The target is a DUF4376 domain-containing protein from Nitrosomonas sp.

Target sequence: MKIIKRQSDNVVIFAGNDLVLDGDGCRGAGWQFRNIDPNDLTLETVDSIPGQFVGGGWSYIDGVWTGNAIADQVILPAKRAEKIAQFTALATAANFAAIEYLGHTWRADSASQGLLAQVLAIGSVPENMYWRDSSDTPHAMTYADLQGLGAAILARGLAADNNLMTKTAAVNEATTAEGIDAIAW

Starting minibinder sequence: MSDKRDFELVLTTEDGTEVVYSAAVSVDDIDEETGKAVITFENEEHGSVTLTLSEPTLVALLRR

Structure prediction before any mutation:
């Protein structure tokens, strides 16, 4: 792997295996820039380059790569996307986790919410209606009790969605990798 | 009064033909918000090629 960098500040502008620097310009595989002054440029061989390499975003000295603000611009979108995906997973987990209601723990996964919605859509339940908790123990439940369970699930899901919107906005407003990392759920 | 300068970008086709594209470029082409310039190099016969160059890269290429 080769690099062309500025001698004055060691900022790397090109990286590639086939780089050539001469008195007329710099070139690589299938391309060339002409009409440049190579006096501040130098060609070096390196073992590797940063995975997020962008010309002008990194300096290189004796095996050490250092990123600058330009490199950060390339890195930040990926960090934002990763953090937002983590928060989205947490909101989803909160929406489908088991829920405490009326002194018992109830399943609230997608299938359980679907069944509850079907029952509530009927508009009434038989006398002696029951609902099984997360351990499959039946408990007597009225229609109003089941409405309350549905309302509790909805309220929790809305709170998680609101937190997701708030945290997503904070992630998108952050201007540093450290700032993104500091945002908690 | 931009100090525009002609850049030449040479691309080699699969059959080994070199095509010279040109652009008139200055440091004023750098977008202040991104620190980058979007440069379109043109050839009358072969069309155009667009590159995004960072400020340090553009400055290095524009010198002298």
């Amino acid at each position: 792997m080769k690099i062309i960098k500025r001698q004055s500040d060691n900022v790397v502008i090109f990286a590639g295996n086939d780089l050539v620097l001469d008195g007329d310009g710099c070139r690589g595989a299938g391309w060339q820039f002409r009409n440049i002054d190579p006096n501040d440029l130098t060609l070096e061989t390196v073992d590797s380059i940063p995975g997020q390499f962008v010309g002008g975003g990194w300096s290189y000295i004796d095996g050490v790569w250092t990123g600058n603000a330009i490199a950060d611009q390339v890195i930040l979108p990926a960090k934002r996307a990763e953090k937002i995906a983590q928060f989205t997973a947490l909101a989803t987990a909160a929406n489908f986790a088991a829920i405490e209601y009326l002194g018992h723990t109830w399943r609230a996964d997608s299938a359980s919410q679907g069944l509850l919605a079907q029952v509530l859509a009927i508009g009434s339940v038989p006398e002696n209606m029951y609902w099984r908790d997360s351990s499959d123990t039946p408990h007597a439940m009225t229609y109003a009790d089941l409405q309350g369970l549905g309302a509790a699930i909805l309220a929790r899901g809305l709170a998680a969605d609101n937190n997701l919107m708030t945290k997503t906005a904070a992630v998108n407003e952050a201007t540093t990798a450290e700032g993104i990392d500091a945002i908690a759920w | 009064m931009s100090d525009k300068r002609d850049f030449e970008l040479v691309l080699t086709t699969e059959d080994g033909t070199e095509v010279v594209y040109s652009a008139a470029v200055s440091v004023d082409d750098i977008d202040e918000e991104t620190g980058k310039a979007v440069i379109t190099f043109e050839n009358e016969e072969h069309g155009s090629v667009t590159l995004t160059l960072s400020e340090p890269t553009l400055v290095a290429l524009l010198r002298r």

All structures and binding effects described here were predicted by computation, and none was measured.

Trial 1 made the replacements Val20Phe and Leu61Val in the starting binder, and predicted binding was greatly reduced. Leu61, on the binder's helix, had rested against target Phe14, Phe33 and Ile36, while Val20 only grazed target Arg34. A shorter valine may underfill that hydrophobic patch, but the variant could not be placed reliably and neither change was tested alone.

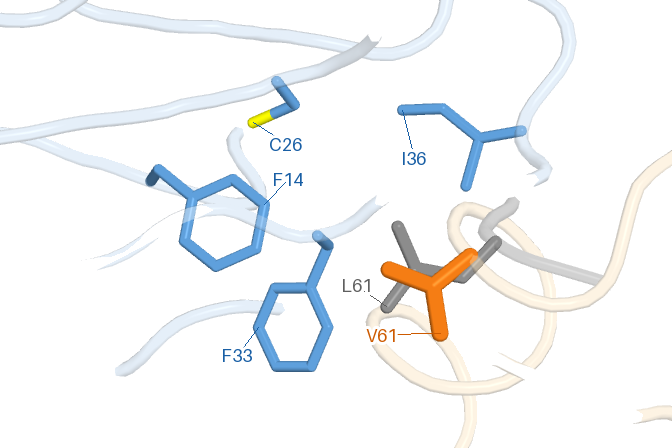
Binder Leu61Val near target Phe14, Cys26, Phe33 and Ile36, with the old side chain gray, the new one orange and target residues blue. Here and below, any dashes link polar atoms that lie close in one sampled model; the text follows the consensus of the predictions, so the two can differ.

Trial 2 combined Asp6Glu, Thr57Val and Arg63Ala, leaving predicted binding essentially unchanged. Val57 kept the contact with target Ile13 and added target Gly55. The binder gave up the salt bridge from Arg63 to target Asp40, along with backbone hydrogen bonds from positions 6 and 56 to target Asn35 and Arg6. Those interactions were perhaps minor, or their loss was offset. The start remained the running best.

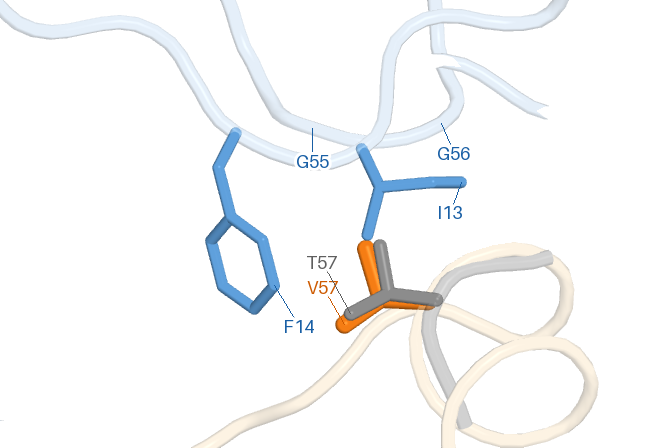
Binder Thr57Val beside target Ile13, Phe14, Gly55 and Gly56.

In trial 3, Glu8Asp, Pro56Asp and Arg64Gln were strongly disfavored by the calculation, which found no dependable binding mode. Glu8 had paired its backbone with target Arg34, and Arg64 had formed a salt bridge with target Asp37. Pro56 had nestled against target Val11, Gly56 and Ile70, a largely nonpolar site that probably suits a carboxylate poorly.

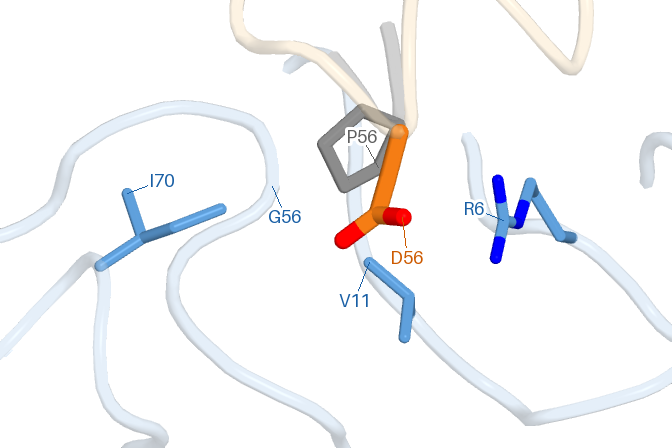
Binder Pro56Asp, overlaid on the earlier pose, with target Arg6, Val11, Gly56 and Ile70.

Arg5Tyr, Leu11Phe and Lys36Asp, in trial 4, gave a design far less likely to bind, by the model. Arg5 had hydrogen-bonded to the backbone of target Asn35, Leu11 had leaned on target Trp31, and Lys36 had brushed target Gln73. Phenylalanine may be too bulky beside the tryptophan, though there was no trustworthy complex to confirm this.

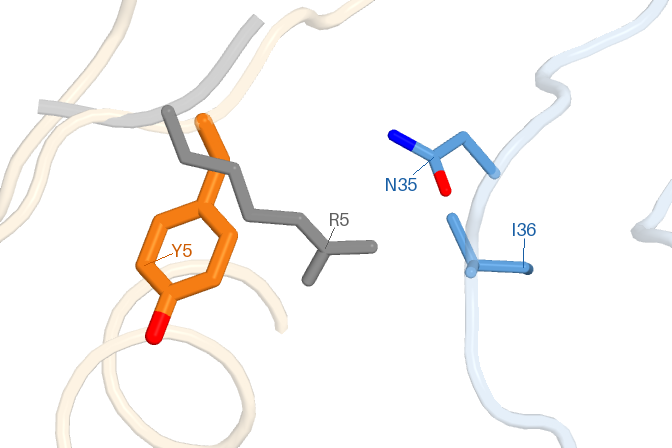
Binder Arg5Tyr, overlaid on the earlier pose, with target Asn35 and Ile36.

Trial 5 introduced Glu8Asp, Leu51Val and Leu61Tyr, and the predicted effect was strongly negative. Both leucines had touched target Phe33, so shortening one and enlarging the other may have spoiled the fit around that ring. Aspartate is also a poor strand former, which could unsettle the backbone pairing at binder position 8. The variant's own placement was uncertain.

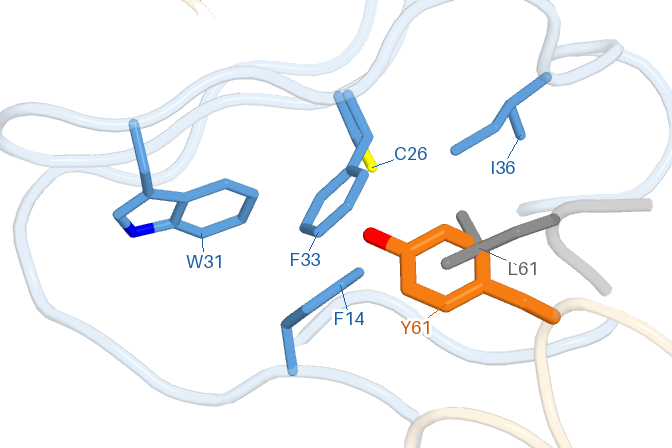
Binder Leu61Tyr among target Phe14, Cys26, Trp31, Phe33 and Ile36.

With Gly35Arg and Ala60Val in trial 6, predicted binding was improved. Arg35 reached target Ile70 from a loop position where glycine had made no lasting contact. Val60 kept alanine's contacts with target Arg6 and Ile13 and extended to target Leu41. Added packing at either site may have outweighed the loosening of binder Leu51 from target Phe33 and of binder Leu61 from target Phe14. Both replacements were carried forward in the new running best.

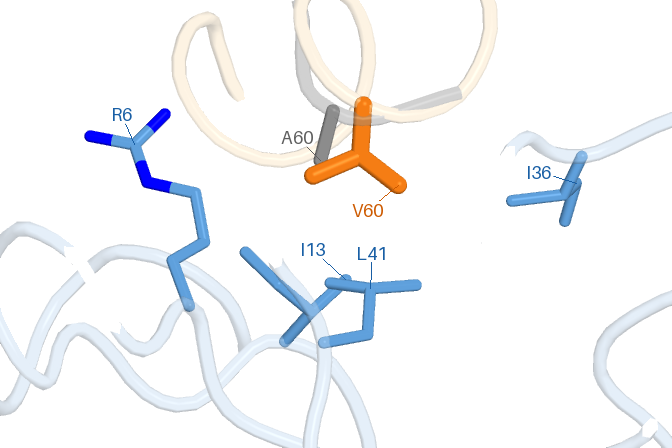
Binder Ala60Val with target Arg6, Ile13, Ile36 and Leu41.

The design in trial 7, carrying Leu11Thr and Pro56Trp, was expected to be a much weaker binder than the running best. It found no convincing position on the target. Threonine offers target Trp31 less nonpolar surface than leucine did, and tryptophan may not fit where the compact proline lay against target Val11, Gly56 and Ile70.

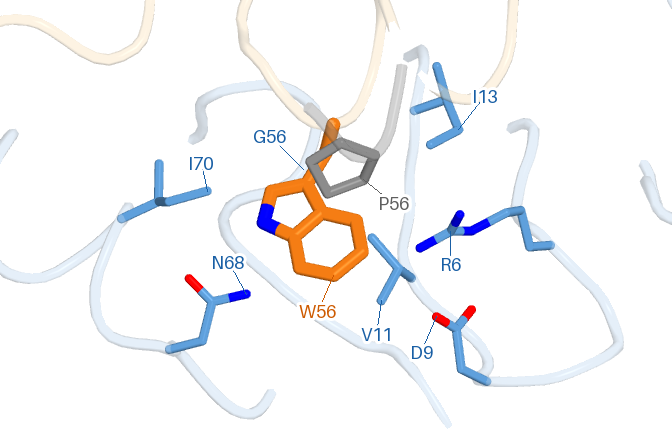
Binder Pro56Trp with surrounding target residues, including Arg6, Val11, Gly56 and Ile70.

Trial 8 paired Leu11Ile with Leu51Met, and predicted binding fell sharply. Leu11 had lain against target Trp31, whereas Leu51 by now only skimmed target Phe33. Both replacements preserved hydrophobic character, so side-chain shape may matter at one or both sites, but without a reliable complex the contacts did not explain so large a loss.

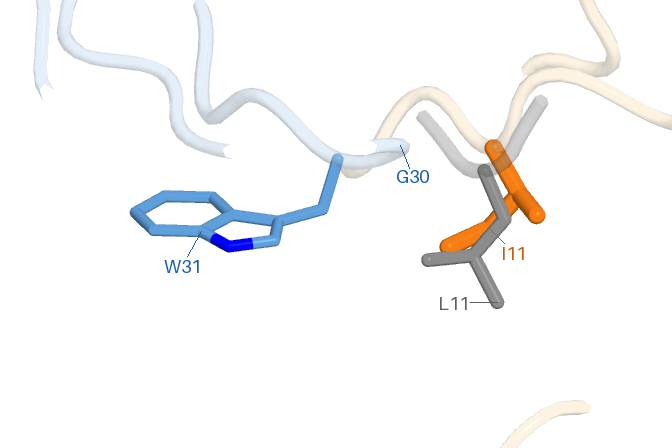
Binder Leu11Ile beside target Gly30 and Trp31.

Trial 9 brought Phe7Leu, Val59Glu and Arg63Ala, and the predicted effect was strongly positive. Where Val59 had hardly reached target Arg6, Glu59 formed a salt bridge with it. Binder position 7 made no persistent contact before or after, and Ala63 again gave up the bridge to target Asp40. The new charge pair was the most plausible source of the gain, although it was not isolated. All three replacements entered the running best.

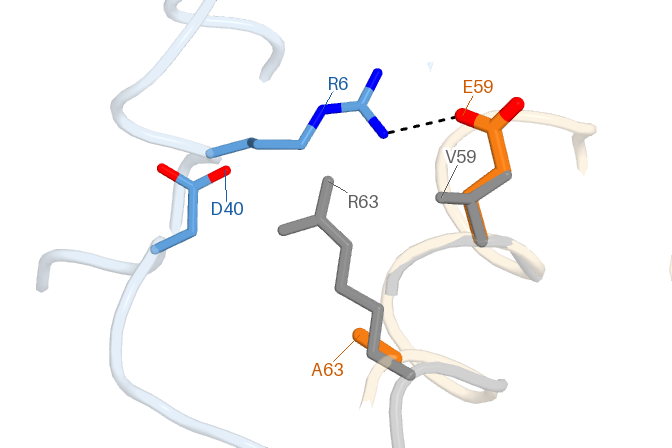
Binder Arg63Ala and Val59Glu with target Arg6 and Asp40.

Leu9Asp, Glu33Asp and Phe41Tyr were disfavored by the calculation in trial 10. Asp9 still lay against target Phe33, putting a charge where leucine had offered a nonpolar surface, and Tyr41 largely lost phenylalanine's contact with that ring. The backbone hydrogen bond between binder Glu8 and target Arg34 also disappeared, suggesting a disturbed strand. Binder position 33 stayed in marginal contact with target Gln73.

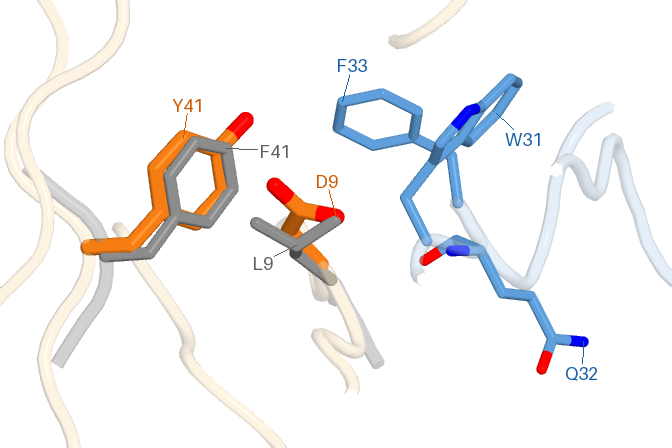
Binder Leu9Asp and Phe41Tyr against target Trp31, Gln32 and Phe33.

Trial 11 tested Glu8Leu, Val20Ile and Leu61Lys, which made binding much less likely, by the model. Leu8 kept the backbone pairing with target Arg34 but exchanged a salt bridge to it for packing, while binder Val10 and Ile20 lost touch with that arginine. Lys61 still met target Phe33 and Ile36, probably an unfavorable setting for a charge. New contacts along the binder's first strand, with target Gln32, Phe33 and Asn35, did not compensate.

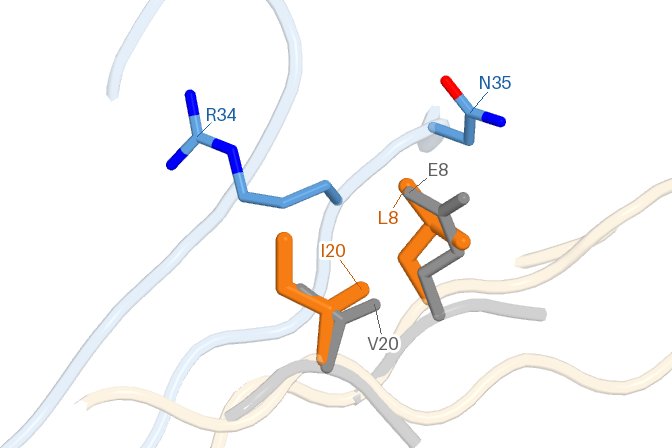
Binder Glu8Leu and Val20Ile near target Arg34 and Asn35.

After Leu11Glu, Leu51Phe and Glu59Val in trial 12, predicted binding was greatly reduced. Glu11 left target Trp31 and only grazed target Gly30, Phe51 made no stable contact, and Val59 could not keep the salt bridge to target Arg6. Binder Glu8 also lost its backbone bond and salt bridge to target Arg34, which paired with binder Glu18 instead. Any of these losses could have contributed.

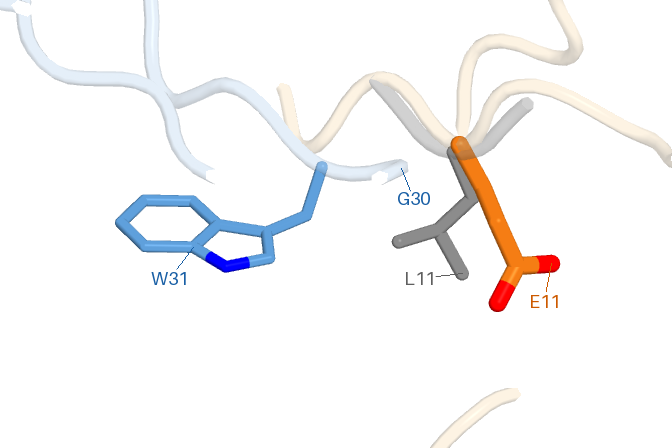
Binder Leu11Glu beside target Gly30 and Trp31.

Trial 13, with Glu59Met and Leu61Trp, was expected to yield a weaker binder. Trp61 retained the contacts with target Phe33 and Ile36, added target Asn35 and hydrogen-bonded to the backbone of target Arg34. Binder Leu51, Pro56 and Val60 gained contacts too. Met59, however, lost the salt bridge to target Arg6, which suggested that the charge pair was worth more than the extra packing, unless tryptophan carried a cost of its own.

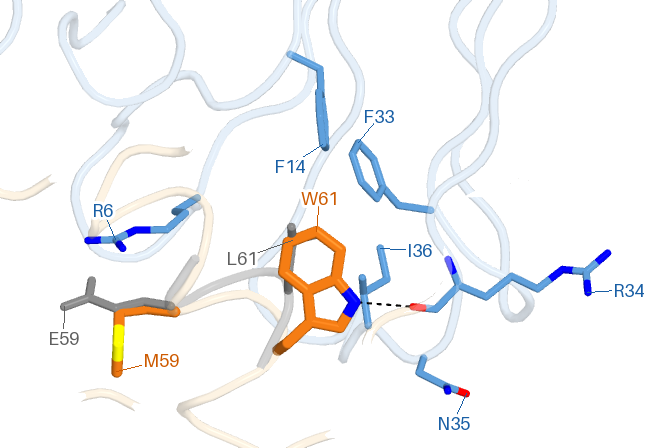
Binder Leu61Trp and Glu59Met with target Arg6, Phe14, Phe33, Arg34, Asn35 and Ile36.

In trial 14, Asp6Ile and Lys36Phe had no appreciable predicted effect. Binder position 6 had no steady partner with either side chain. Phe36 settled against target Val54, Ile70 and Gln73, where lysine had made only glancing contact, but the backbone hydrogen bond from binder Thr34 to target Gln73 was lost. Gain and loss may have cancelled, and the running best was kept.

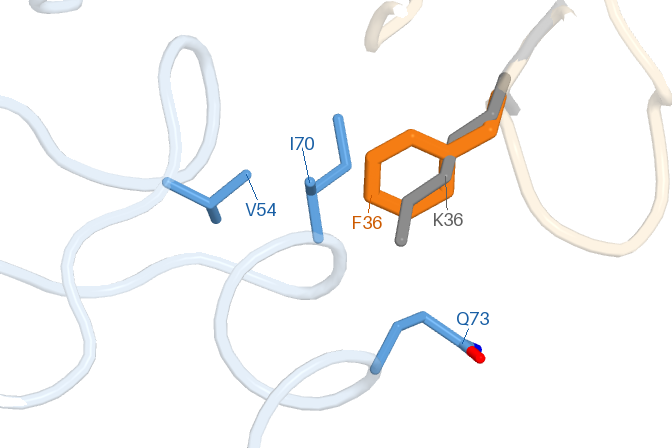
Binder Lys36Phe with target Val54, Ile70 and Gln73.

Pro56Glu and Leu61Asn, in trial 15, were heavily disfavored by the calculation, and no well-defined complex emerged. Proline had covered target Val11, Gly56 and Ile70, and leucine had covered target Phe33 and Ile36. Polar side chains would have to shed water to occupy these patches, probably with little in return.

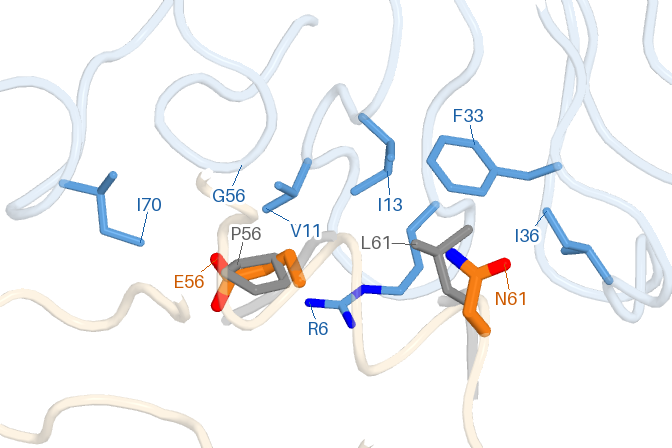
Binder Pro56Glu and Leu61Asn, overlaid on the earlier pose, with target residues including Val11, Phe33, Ile36 and Ile70.

Trial 16 made Val20Leu and Thr57Val, and predicted binding stayed about the same. Leu20, like valine before it, scarcely reached target Arg34. Val57 added target Phe14 and Gly55 to threonine's contact with target Ile13, but as in trial 2 the wider contact brought no evident benefit. Neither replacement was kept.

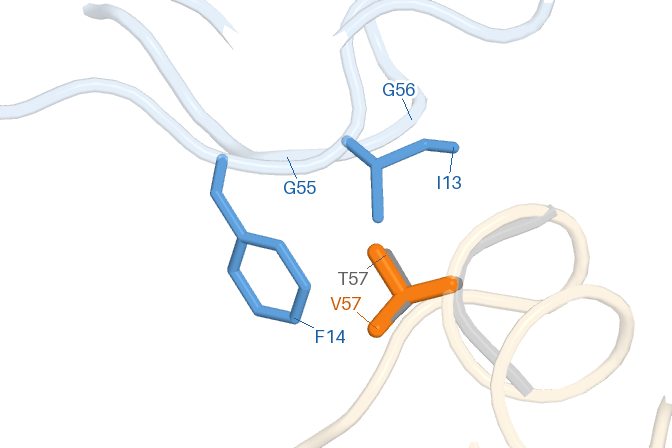
Binder Thr57Val beside target Ile13, Phe14, Gly55 and Gly56.

The best design overall came from trial 9 and carried Phe7Leu, Gly35Arg, Val59Glu, Ala60Val and Arg63Ala. Its interface was modelled with confidence, and it was expected to be a much stronger binder than the start.

Final sequence: MSDKRDLELVLTTEDGTEVVYSAAVSVDDIDEETRKAVITFENEEHGSVTLTLSEPTLEVLLAR

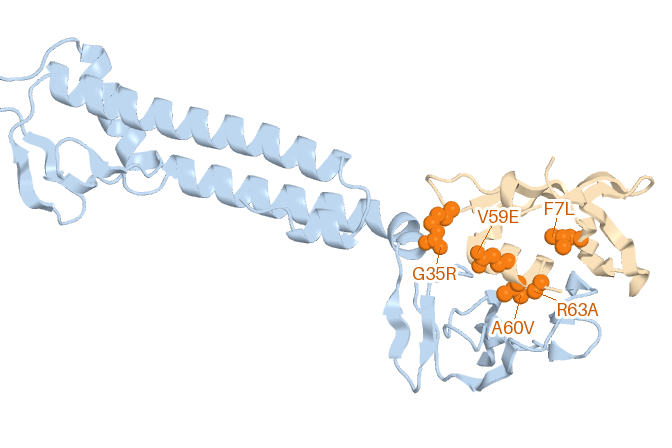
The whole final complex, with the target pale blue, the binder pale orange and side chains that differ from the start as orange spheres.

The predictions favored a binder strand whose positions 8, 10 and 12 paired backbone to backbone with target Arg34, Gln32 and Gly30. Glutamate at binder position 8 added a salt bridge to target Arg34, binder Leu9 and Phe41 covered target Phe33, and binder Leu11 met target Trp31. On the binder's helix, the favored set was compact Pro56 against target Val11, Gly56 and Ile70, acidic Glu59 opposite target Arg6, small hydrophobic Val60 against target Ile13 and Leu41, and Leu61 against target Phe33 and Ile36. Binder Arg35 added a loop contact with target Ile70.

Binder positions 6, 57 and 63 appeared tolerant of the replacements tried. By contrast, every design that replaced binder Glu8, Leu11, Pro56, Glu59 or Leu61 was disfavored, though always with other changes present. The predictions argued for preserving those residues, keeping charged and polar groups off the target's hydrophobic patches, and not trading the strand pairing or the salt bridges to target Arg6 and Arg34 for extra packing.